The target is a DUF2977 domain-containing protein from Staphylococcus.

Target sequence: MQIAVNEKGEVLNYANIGSLGNGFYVDSKNIPSDFDEKFEPKRFIYSNGKIKENANFKPNNENNDELKDEEPYKNENDVLKEMLASLQKQTVKANMTSMQLAQQNTSLTKQLTELSSEVKKLKESGV

Starting binder sequence: HRESREDRRERRALRRQLRRAQRALRIIQKWNRASRRYQYAAARLVASLFSDDAEEALEEALEELGEAREEYEEGAREHARQ

Co-folded model of the target and the binder:
Amino acid sequence: MQIAVNEKGEVLNYANIGSLGNGFYVDSKNIPSDFDEKFEPKRFIYSNGKIKENANFKPNNENNDELKDEEPYKNENDVLKEMLASLQKQTVKANMTSMQLAQQNTSLTKQLTELSSEVKKLKESGV
Amino acid sequence: HRESREDRRERRALRRQLRRAQRALRIIQKWNRASRRYQYAAARLVASLFSDDAEEALEEALEELGEAREEYEEGAREHARQ
């Protein structure tokens, strides 16, 4: 899983598979099992390699001082759209990798077959 | 202020799309990992002059690749129908 955090370590965005443009990887062992279901921007905080619920998150008051400026808080639908676009980009890259690996595996299988035949000949002729 | 009924419907649809996209990507990445493991096992087999241990490791990697390939192909057929 990759996450993007702010200066306080509050999780703003995440991708379960692949990458965010400005994200970093977090091991699944360090992620709460209910993260995907409960996620809201700033609800979780990244600290000491682990994701935990943010003790400073105020679920009963969605207005905070960070929203005083005319810059609107992104609603959940906008966050989900960004995550979906990121996953689509990651999927394109993963499919390109799959095509490259398929070509490499085909060539490798042919080389292994040829080498196996040569090694068999050497073992039969050598001590 | 309260979220509209249309916003809630859109959110549920987006969450469903996100889950499907995450699963599809996970299947592709599983296939890519199995492919790389096959390549590592093949390199080990060559370096050991086709030892029995390396042949076993290659057979295990091929089995995992085959399972990942079947899962990927099934997902691709379902996606093409949608």

All structures and outcomes here are computed predictions, untested by experiment.

## Variant 1

The binder receives p.Arg26Lys, p.Gln39Met and p.Val46Ile, all in its first helix. Arg26 touches target Ile17, Gln39 hydrogen-bonds to target Gln104 and Asn105, and Val46 meets target Leu115. With these edits, the binder's predicted hold is essentially unchanged, and the parent stays.

Lys26 has no steady partner, Met39 lies against target Leu101, Gln104 and Leu108, and Ile46 adds target Leu112. Added nonpolar contact may offset the lost hydrogen bonds.

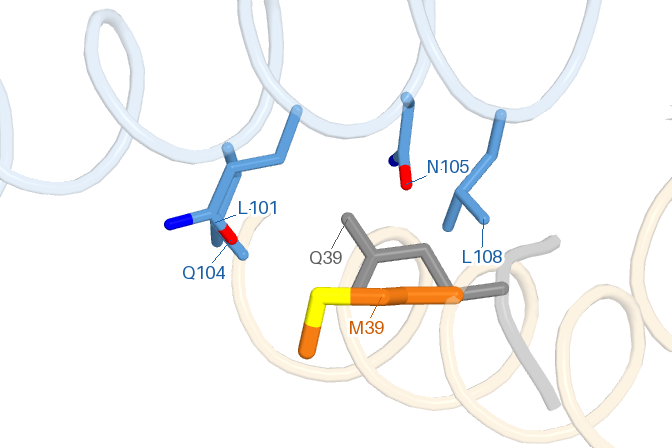
Close-up of p.Gln39Met (old side chain gray, new orange) with target Leu101, Gln104, Asn105 and Leu108 in blue. Dashes in these pictures mark polar contacts in a single prediction; the text goes by what most predictions agree on, which may be fewer bonds.

## Variant 2

The edits are p.Arg26His, p.Ile28Thr and p.Leu49Ile. Arg26 meets target Ile17, Ile28 touches target Ala94, and Leu49 has a backbone hydrogen bond with target Lys123. This binder should bind less avidly than the parent.

His26 loses its partner, Thr28 touches target Ala94 and Asn95, and Ile49 trades the bond for contact with target Val119. Polar threonine may suit the alanine less well, though its effect is not isolated.

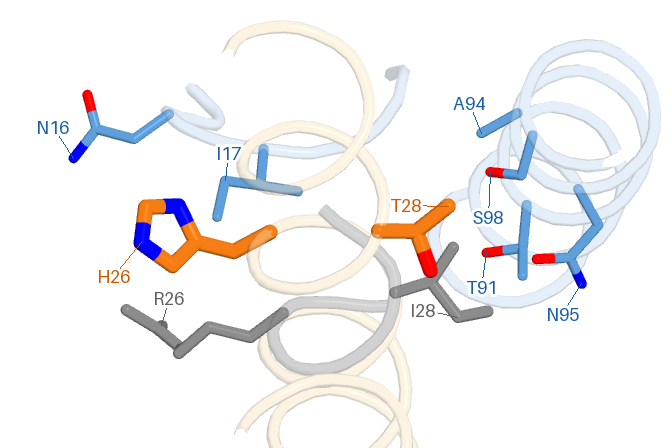
p.Ile28Thr and p.Arg26His with target Ile17, Ala94 and Asn95.

## Variant 3

This variant combines p.Leu14Ala, p.Arg26Ala and p.Asn32Lys. Leu14 rests against target Asn77, Leu80 and Lys81, Arg26 touches target Ile17, and Asn32 hydrogen-bonds to target Ser98 and the Ala94 backbone. The edits are predicted to be highly detrimental to binding.

Neither alanine keeps a steady contact, and Lys32 touches target Thr97 and Leu101 without those bonds. Position 26 loses its contact harmlessly in variant 1, so suspicion falls on positions 14 and 32.

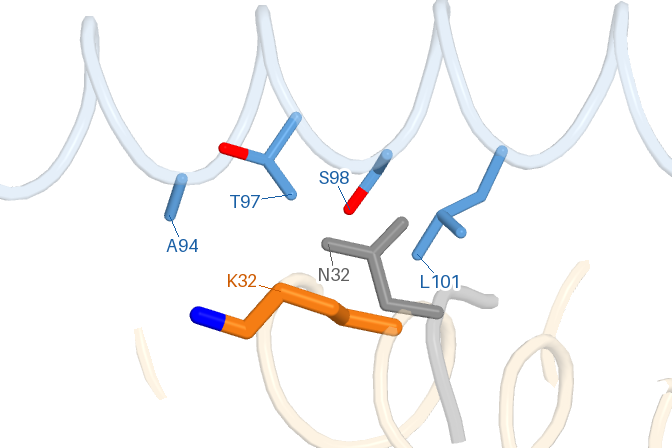
p.Asn32Lys with target Ala94, Thr97, Ser98 and Leu101.

## Variant 4

Here p.Ala21Leu accompanies p.His79Leu. Ala21 touches target Leu87, while His79, in the binder's second helix, has no steady partner. The variant is predicted to be affinity-preserving, and the parent stays.

Leu21 extends to target Gln88 and Thr91, and Leu79 makes no steady contact. There seems to be room at position 21, but filling it brings no clear gain here.

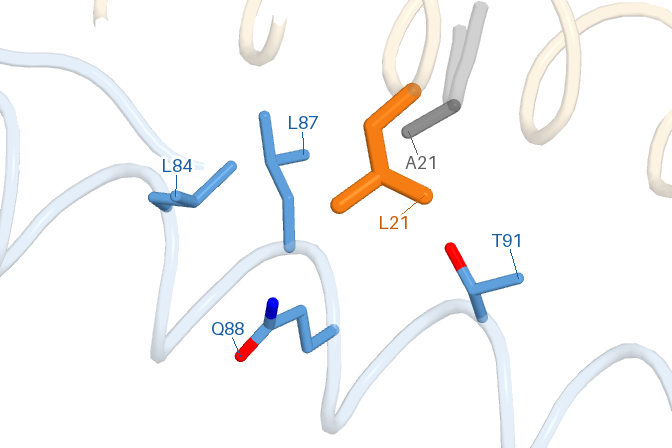
p.Ala21Leu with target Leu84, Leu87, Gln88 and Thr91.

## Variant 5

The edits are p.Ala21Met, p.Arg36Tyr and p.His79Gln. Ala21 meets target Leu87, Arg36 meets target Leu101, and His79 is unengaged. The modelled hold is about the same, so the edits are not kept.

The binder repositions, with Met21 against target Leu84, Leu87 and Gln88, Tyr36 still at Leu101, and Gln79 free. Position 21 again appears to tolerate a larger nonpolar residue.

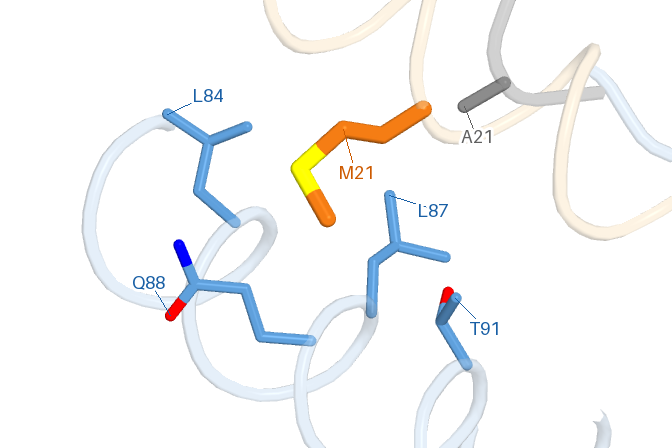
p.Ala21Met with target Leu84, Leu87, Gln88 and Thr91.

## Variant 6

Now p.Ala21Leu comes with p.Leu25Phe and p.Trp31Phe. On the target, Ala21 touches Leu87, Leu25 touches Ile17, Gln90 and Thr91, and Trp31 touches Ser98. This binder should bind more avidly and becomes the parent, carrying all three edits forward.

Leu21 spans target Leu84, Leu87, Gln88 and Thr91. Phe25 leaves target Ile17 and covers Leu87, Gln90, Thr91 and Ala94, while Phe31 adds target Ala102. A more continuous hydrophobic surface along the target helix probably helps. Leu21 brings no gain in variant 4, so the phenylalanines or the combination may matter.

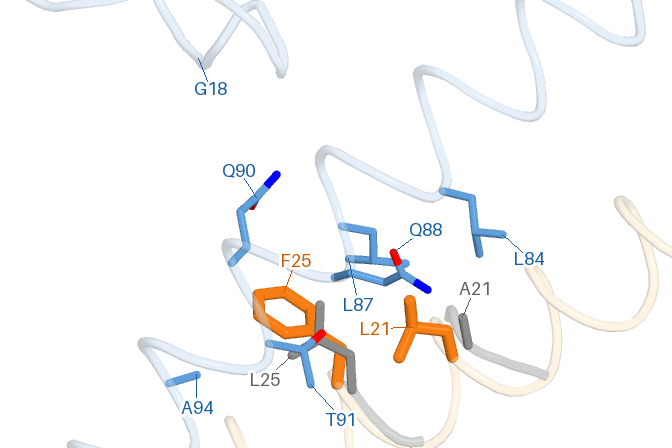
p.Leu25Phe and p.Ala21Leu with target Leu84, Leu87, Gln88, Gln90, Thr91 and Ala94.

## Variant 7

The edits are p.Leu21Ile and p.Tyr38Lys. Leu21 spans target Leu84 to Thr91. Tyr38 lies along target Asn105, Leu108 and Leu112 and hydrogen-bonds to Thr109. The pair is predicted to be strongly detrimental.

The binder shifts, Ile21 keeps only target Leu87 and Gln88, and Lys38 has no steady partner. Charged, flexible lysine probably cannot replace a ring that covers leucines, and isoleucine's branching may also fit poorly.

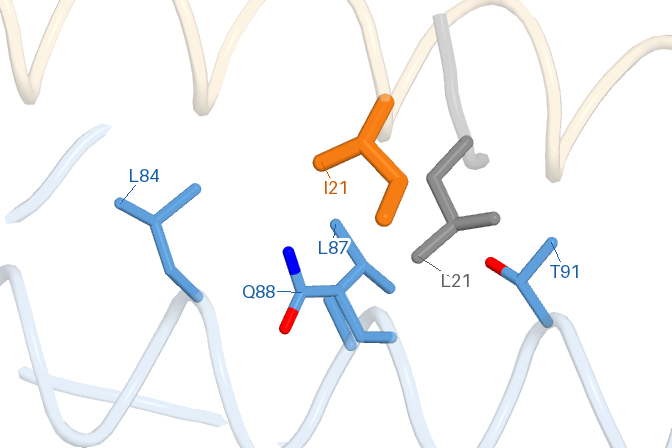
p.Leu21Ile with target Leu84, Leu87, Gln88 and Thr91, the parent overlaid on the new pose.

## Variant 8

This variant carries p.Arg11Lys and p.Ala42Lys. Arg11 forms a salt bridge with target Glu76, and Ala42 sits against target Leu108 and Leu112. The prediction classes it as sharply affinity-lowering.

Lys11 preserves the bridge. Lys42 hydrogen-bonds to target Thr109 and the Asn105 backbone but loses Leu112, and binder Tyr38 loses target Leu108. A long charged residue likely crowds this hydrophobic patch despite its new bonds.

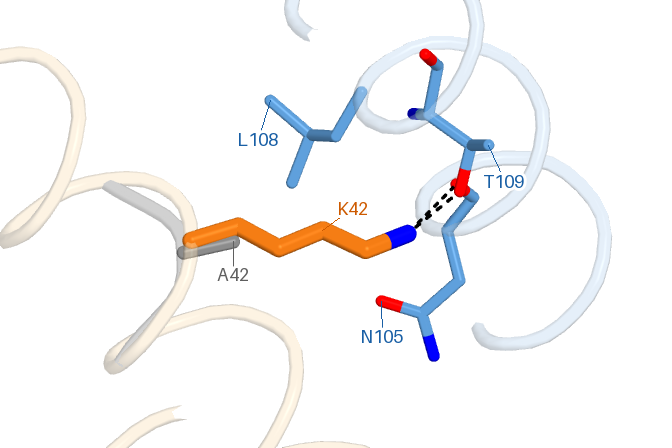
p.Ala42Lys with target Asn105, Leu108 and Thr109, the parent overlaid on the new pose.

## Variant 9

The edits are p.Ala13Glu, in the first helix, and p.Ala54Gly, in the loop. Neither alanine steadily touches the target. The predicted hold tightens, and this variant becomes the parent.

The new residues also lack steady contacts, so direct interactions do not explain the gain. Binder Leu65 and Tyr72 now meet target Leu112 and Asn105, respectively. Glycine's flexibility might let the second helix settle closer.

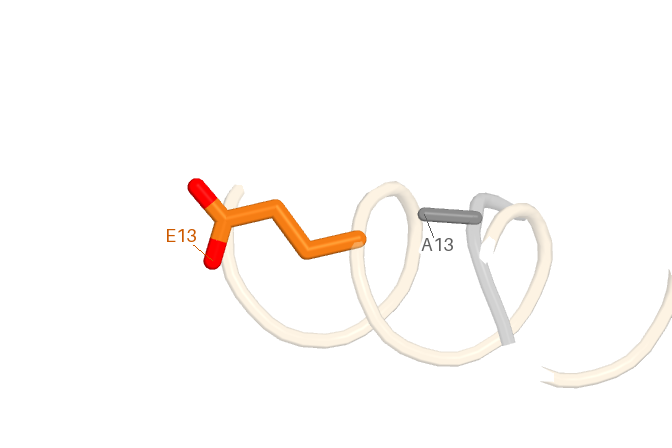
p.Ala13Glu, with no target residue near enough to draw and the parent overlaid on the new pose.

## Variant 10

The edits are p.Asp7His, p.Phe31Leu and p.Asn32Asp. Asp7 has a backbone hydrogen bond with target Asn77, Phe31 touches target Ser98, and Asn32 bonds to Ser98 and the target's Ala94 backbone. This binder should bind less avidly than the parent.

In a shifted pose, His7 adds contact with target Asn77, Leu31 only grazes Ser98, and Asp32 keeps just target Leu101. Aspartate lacks asparagine's amide donor. Together with variant 3, this suggests that the neutral amide matters.

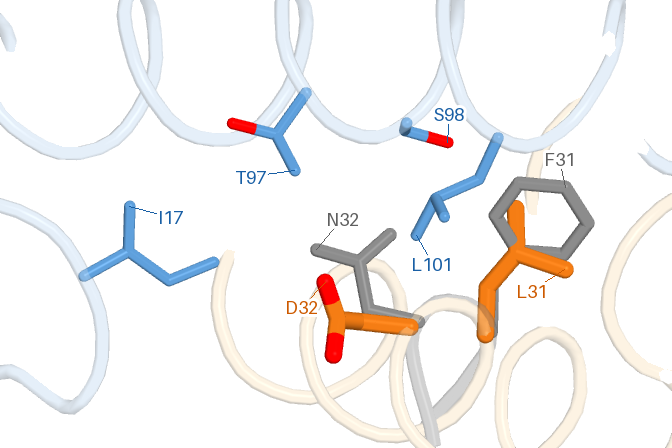
p.Asn32Asp and p.Phe31Leu with target Thr97, Ser98 and Leu101, the parent overlaid on the new pose.

## Variant 11

This variant combines p.Arg11His, p.Phe25Leu and p.Tyr38Ile. Arg11 pairs with target Glu76, Phe25 covers target Leu87 to Ala94, and Tyr38 spans target Asn105 to Leu112. The edits are predicted to harm binding severely.

The binder moves. His11 touches target Tyr73, Glu76 and Leu80 without a salt bridge, Leu25 keeps only target Gln90 and Thr91, and Ile38 only target Asn105. Lost charge pairing and lost aromatic coverage could both contribute.

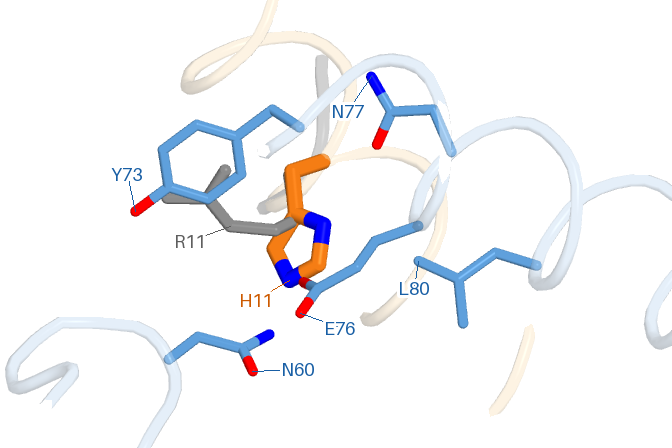
p.Arg11His with target Tyr73, Glu76 and Leu80, the parent overlaid on the new pose.

## Variant 12

Here p.Gln39Val accompanies p.Tyr72Leu. Gln39 hydrogen-bonds to target Gln104 and Asn105, and Tyr72 leans against that same asparagine. The variant is predicted to be affinity-lowering.

The binder reseats, with Val39 on target Leu108 and Leu72 hardly reaching Asn105. Variant 1 tolerates losing the glutamine's bonds, so valine's short reach or the missing ring may matter more.

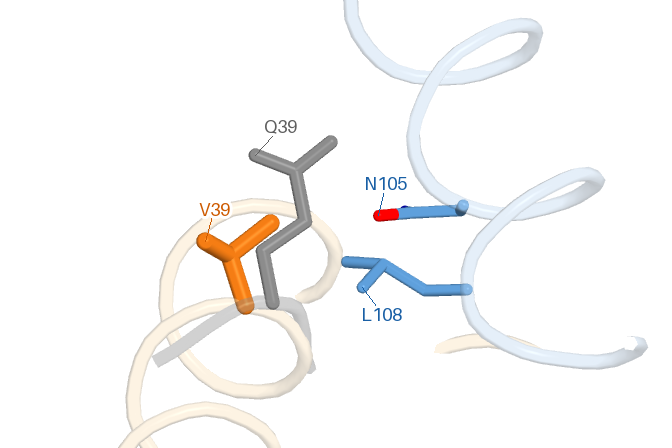
p.Gln39Val with target Asn105 and Leu108, the parent overlaid on the new pose.

## Variant 13

The edits are p.Leu14Trp and p.Tyr38Ala. Leu14 meets target Asn77, Leu80 and Lys81, while Tyr38 covers target Leu108 and Leu112 and bonds to Thr109. The modelled hold loosens greatly.

Trp14 adds target Leu84, but Ala38 has no steady contact. The binder shifts, and its Leu65 and Tyr72 disengage. Tyr38 may therefore support the second helix's contacts, although tryptophan's bulk could also disturb the fit.

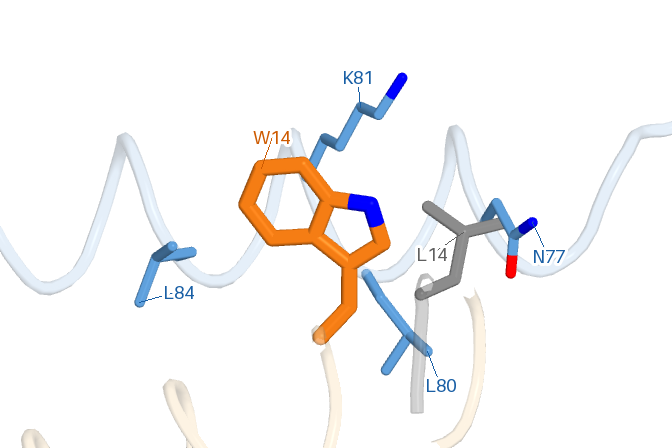
p.Leu14Trp with target Asn77, Leu80, Lys81 and Leu84, the parent overlaid on the new pose.

## Variant 14

The edits are p.Glu10Tyr, p.Arg15Glu and p.Leu21Phe. Glu10 and Arg15 form salt bridges with target Lys81 and Glu76, respectively, and Leu21 spans target Leu84 to Thr91. This binder is expected to bind less avidly than the parent.

Tyr10 merely touches target Lys81, Glu15 puts negative charge beside target Glu76, and Phe21 loses target Thr91. Spoiled charge complementarity is a likely cause.

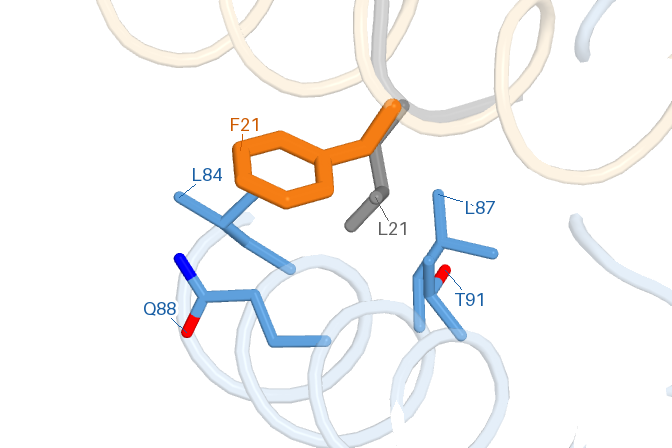
p.Leu21Phe with target Leu84, Leu87, Gln88 and Thr91, the parent overlaid on the new pose.

## Variant 15

This variant carries p.Phe25Gln and p.Tyr38Glu. Phe25 covers target Leu87 to Ala94, and Tyr38 covers target Asn105 to Leu112. The pair is predicted to be detrimental to binding.

In an altered pose, Gln25 hydrogen-bonds to target Thr91 and the Asn16 and Ile17 backbone, while Glu38 bonds to target Asn105. These polar links apparently fail to repay the lost hydrophobic burial.

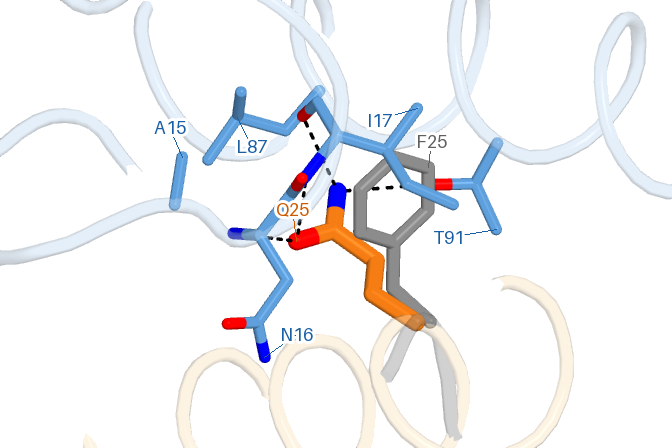
p.Phe25Gln with target Asn16, Ile17, Leu87 and Thr91, the parent overlaid on the new pose.

## Variant 16

The edits are p.Leu21Lys and p.Tyr38Thr. Leu21 lies along target Leu84, Leu87, Gln88 and Thr91, and Tyr38 spans target Asn105 to Leu112. The prediction marks the variant as affinity-lowering.

Lys21 keeps the target leucines and bonds to Gln88 but loses Thr91. Thr38 only brushes target Asn105, and the shifted binder loses contacts from its second helix. Threonine's hydroxyl seems no substitute for tyrosine's reach.

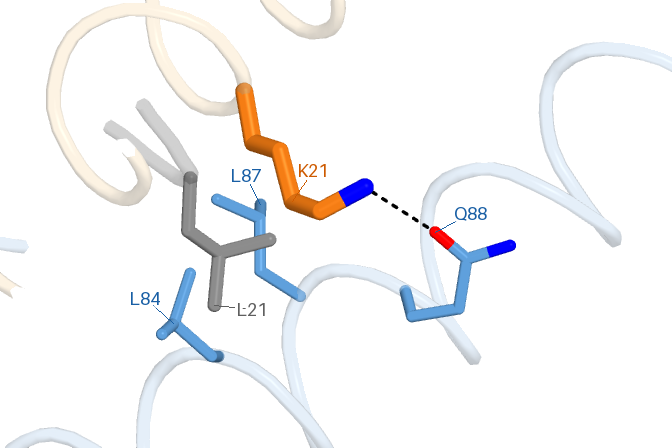
p.Leu21Lys with target Leu84, Leu87 and Gln88, the parent overlaid on the new pose.

## The design and its target

The best design is variant 9, carrying p.Ala13Glu, p.Ala21Leu, p.Leu25Phe, p.Trp31Phe and p.Ala54Gly. It is predicted to bind better than the starting binder, with a confidently modelled interface.

Final binder sequence: HRESREDRRERRELRRQLRRLQRAFRIIQKFNRASRRYQYAAARLVASLFSDDGEEALEEALEELGEAREEYEEGAREHARQ

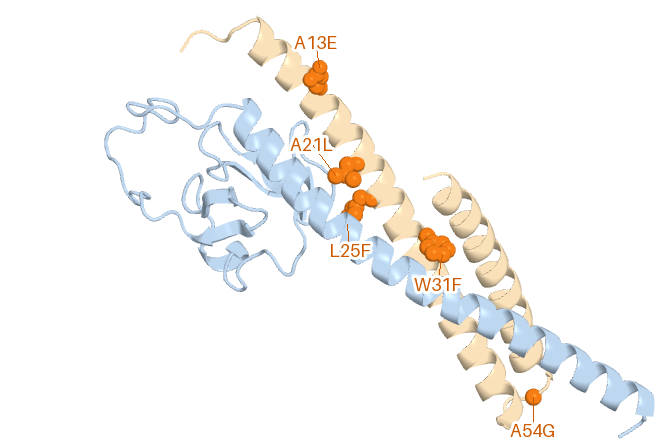
The final complex, with the target pale blue, the binder pale orange and side chains that differ from the start as orange spheres.

The predictions favor a long binder helix laid along the target's leucine-rich helical face. At one end, binder Glu10 complements target Lys81, and binder Arg11 and Arg15 complement target Glu76. Through the middle, they favor substantial hydrophobic side chains at binder positions 14, 21 and 25, with the Asn32 amide bonding to target Ala94 and Ser98. Farther along, they favor aromatic Tyr38 and small Ala42 against target Leu108 and Leu112, supported by Leu65 and Tyr72 from the binder's second helix.

Every variant replacing Tyr38 or Asn32 fares worse, although edits always come in groups, so individual roles remain inferences. The predictions argue against negative charge beside target Glu76, a long charged residue at binder position 42, and trading aromatic coverage for scattered hydrogen bonds.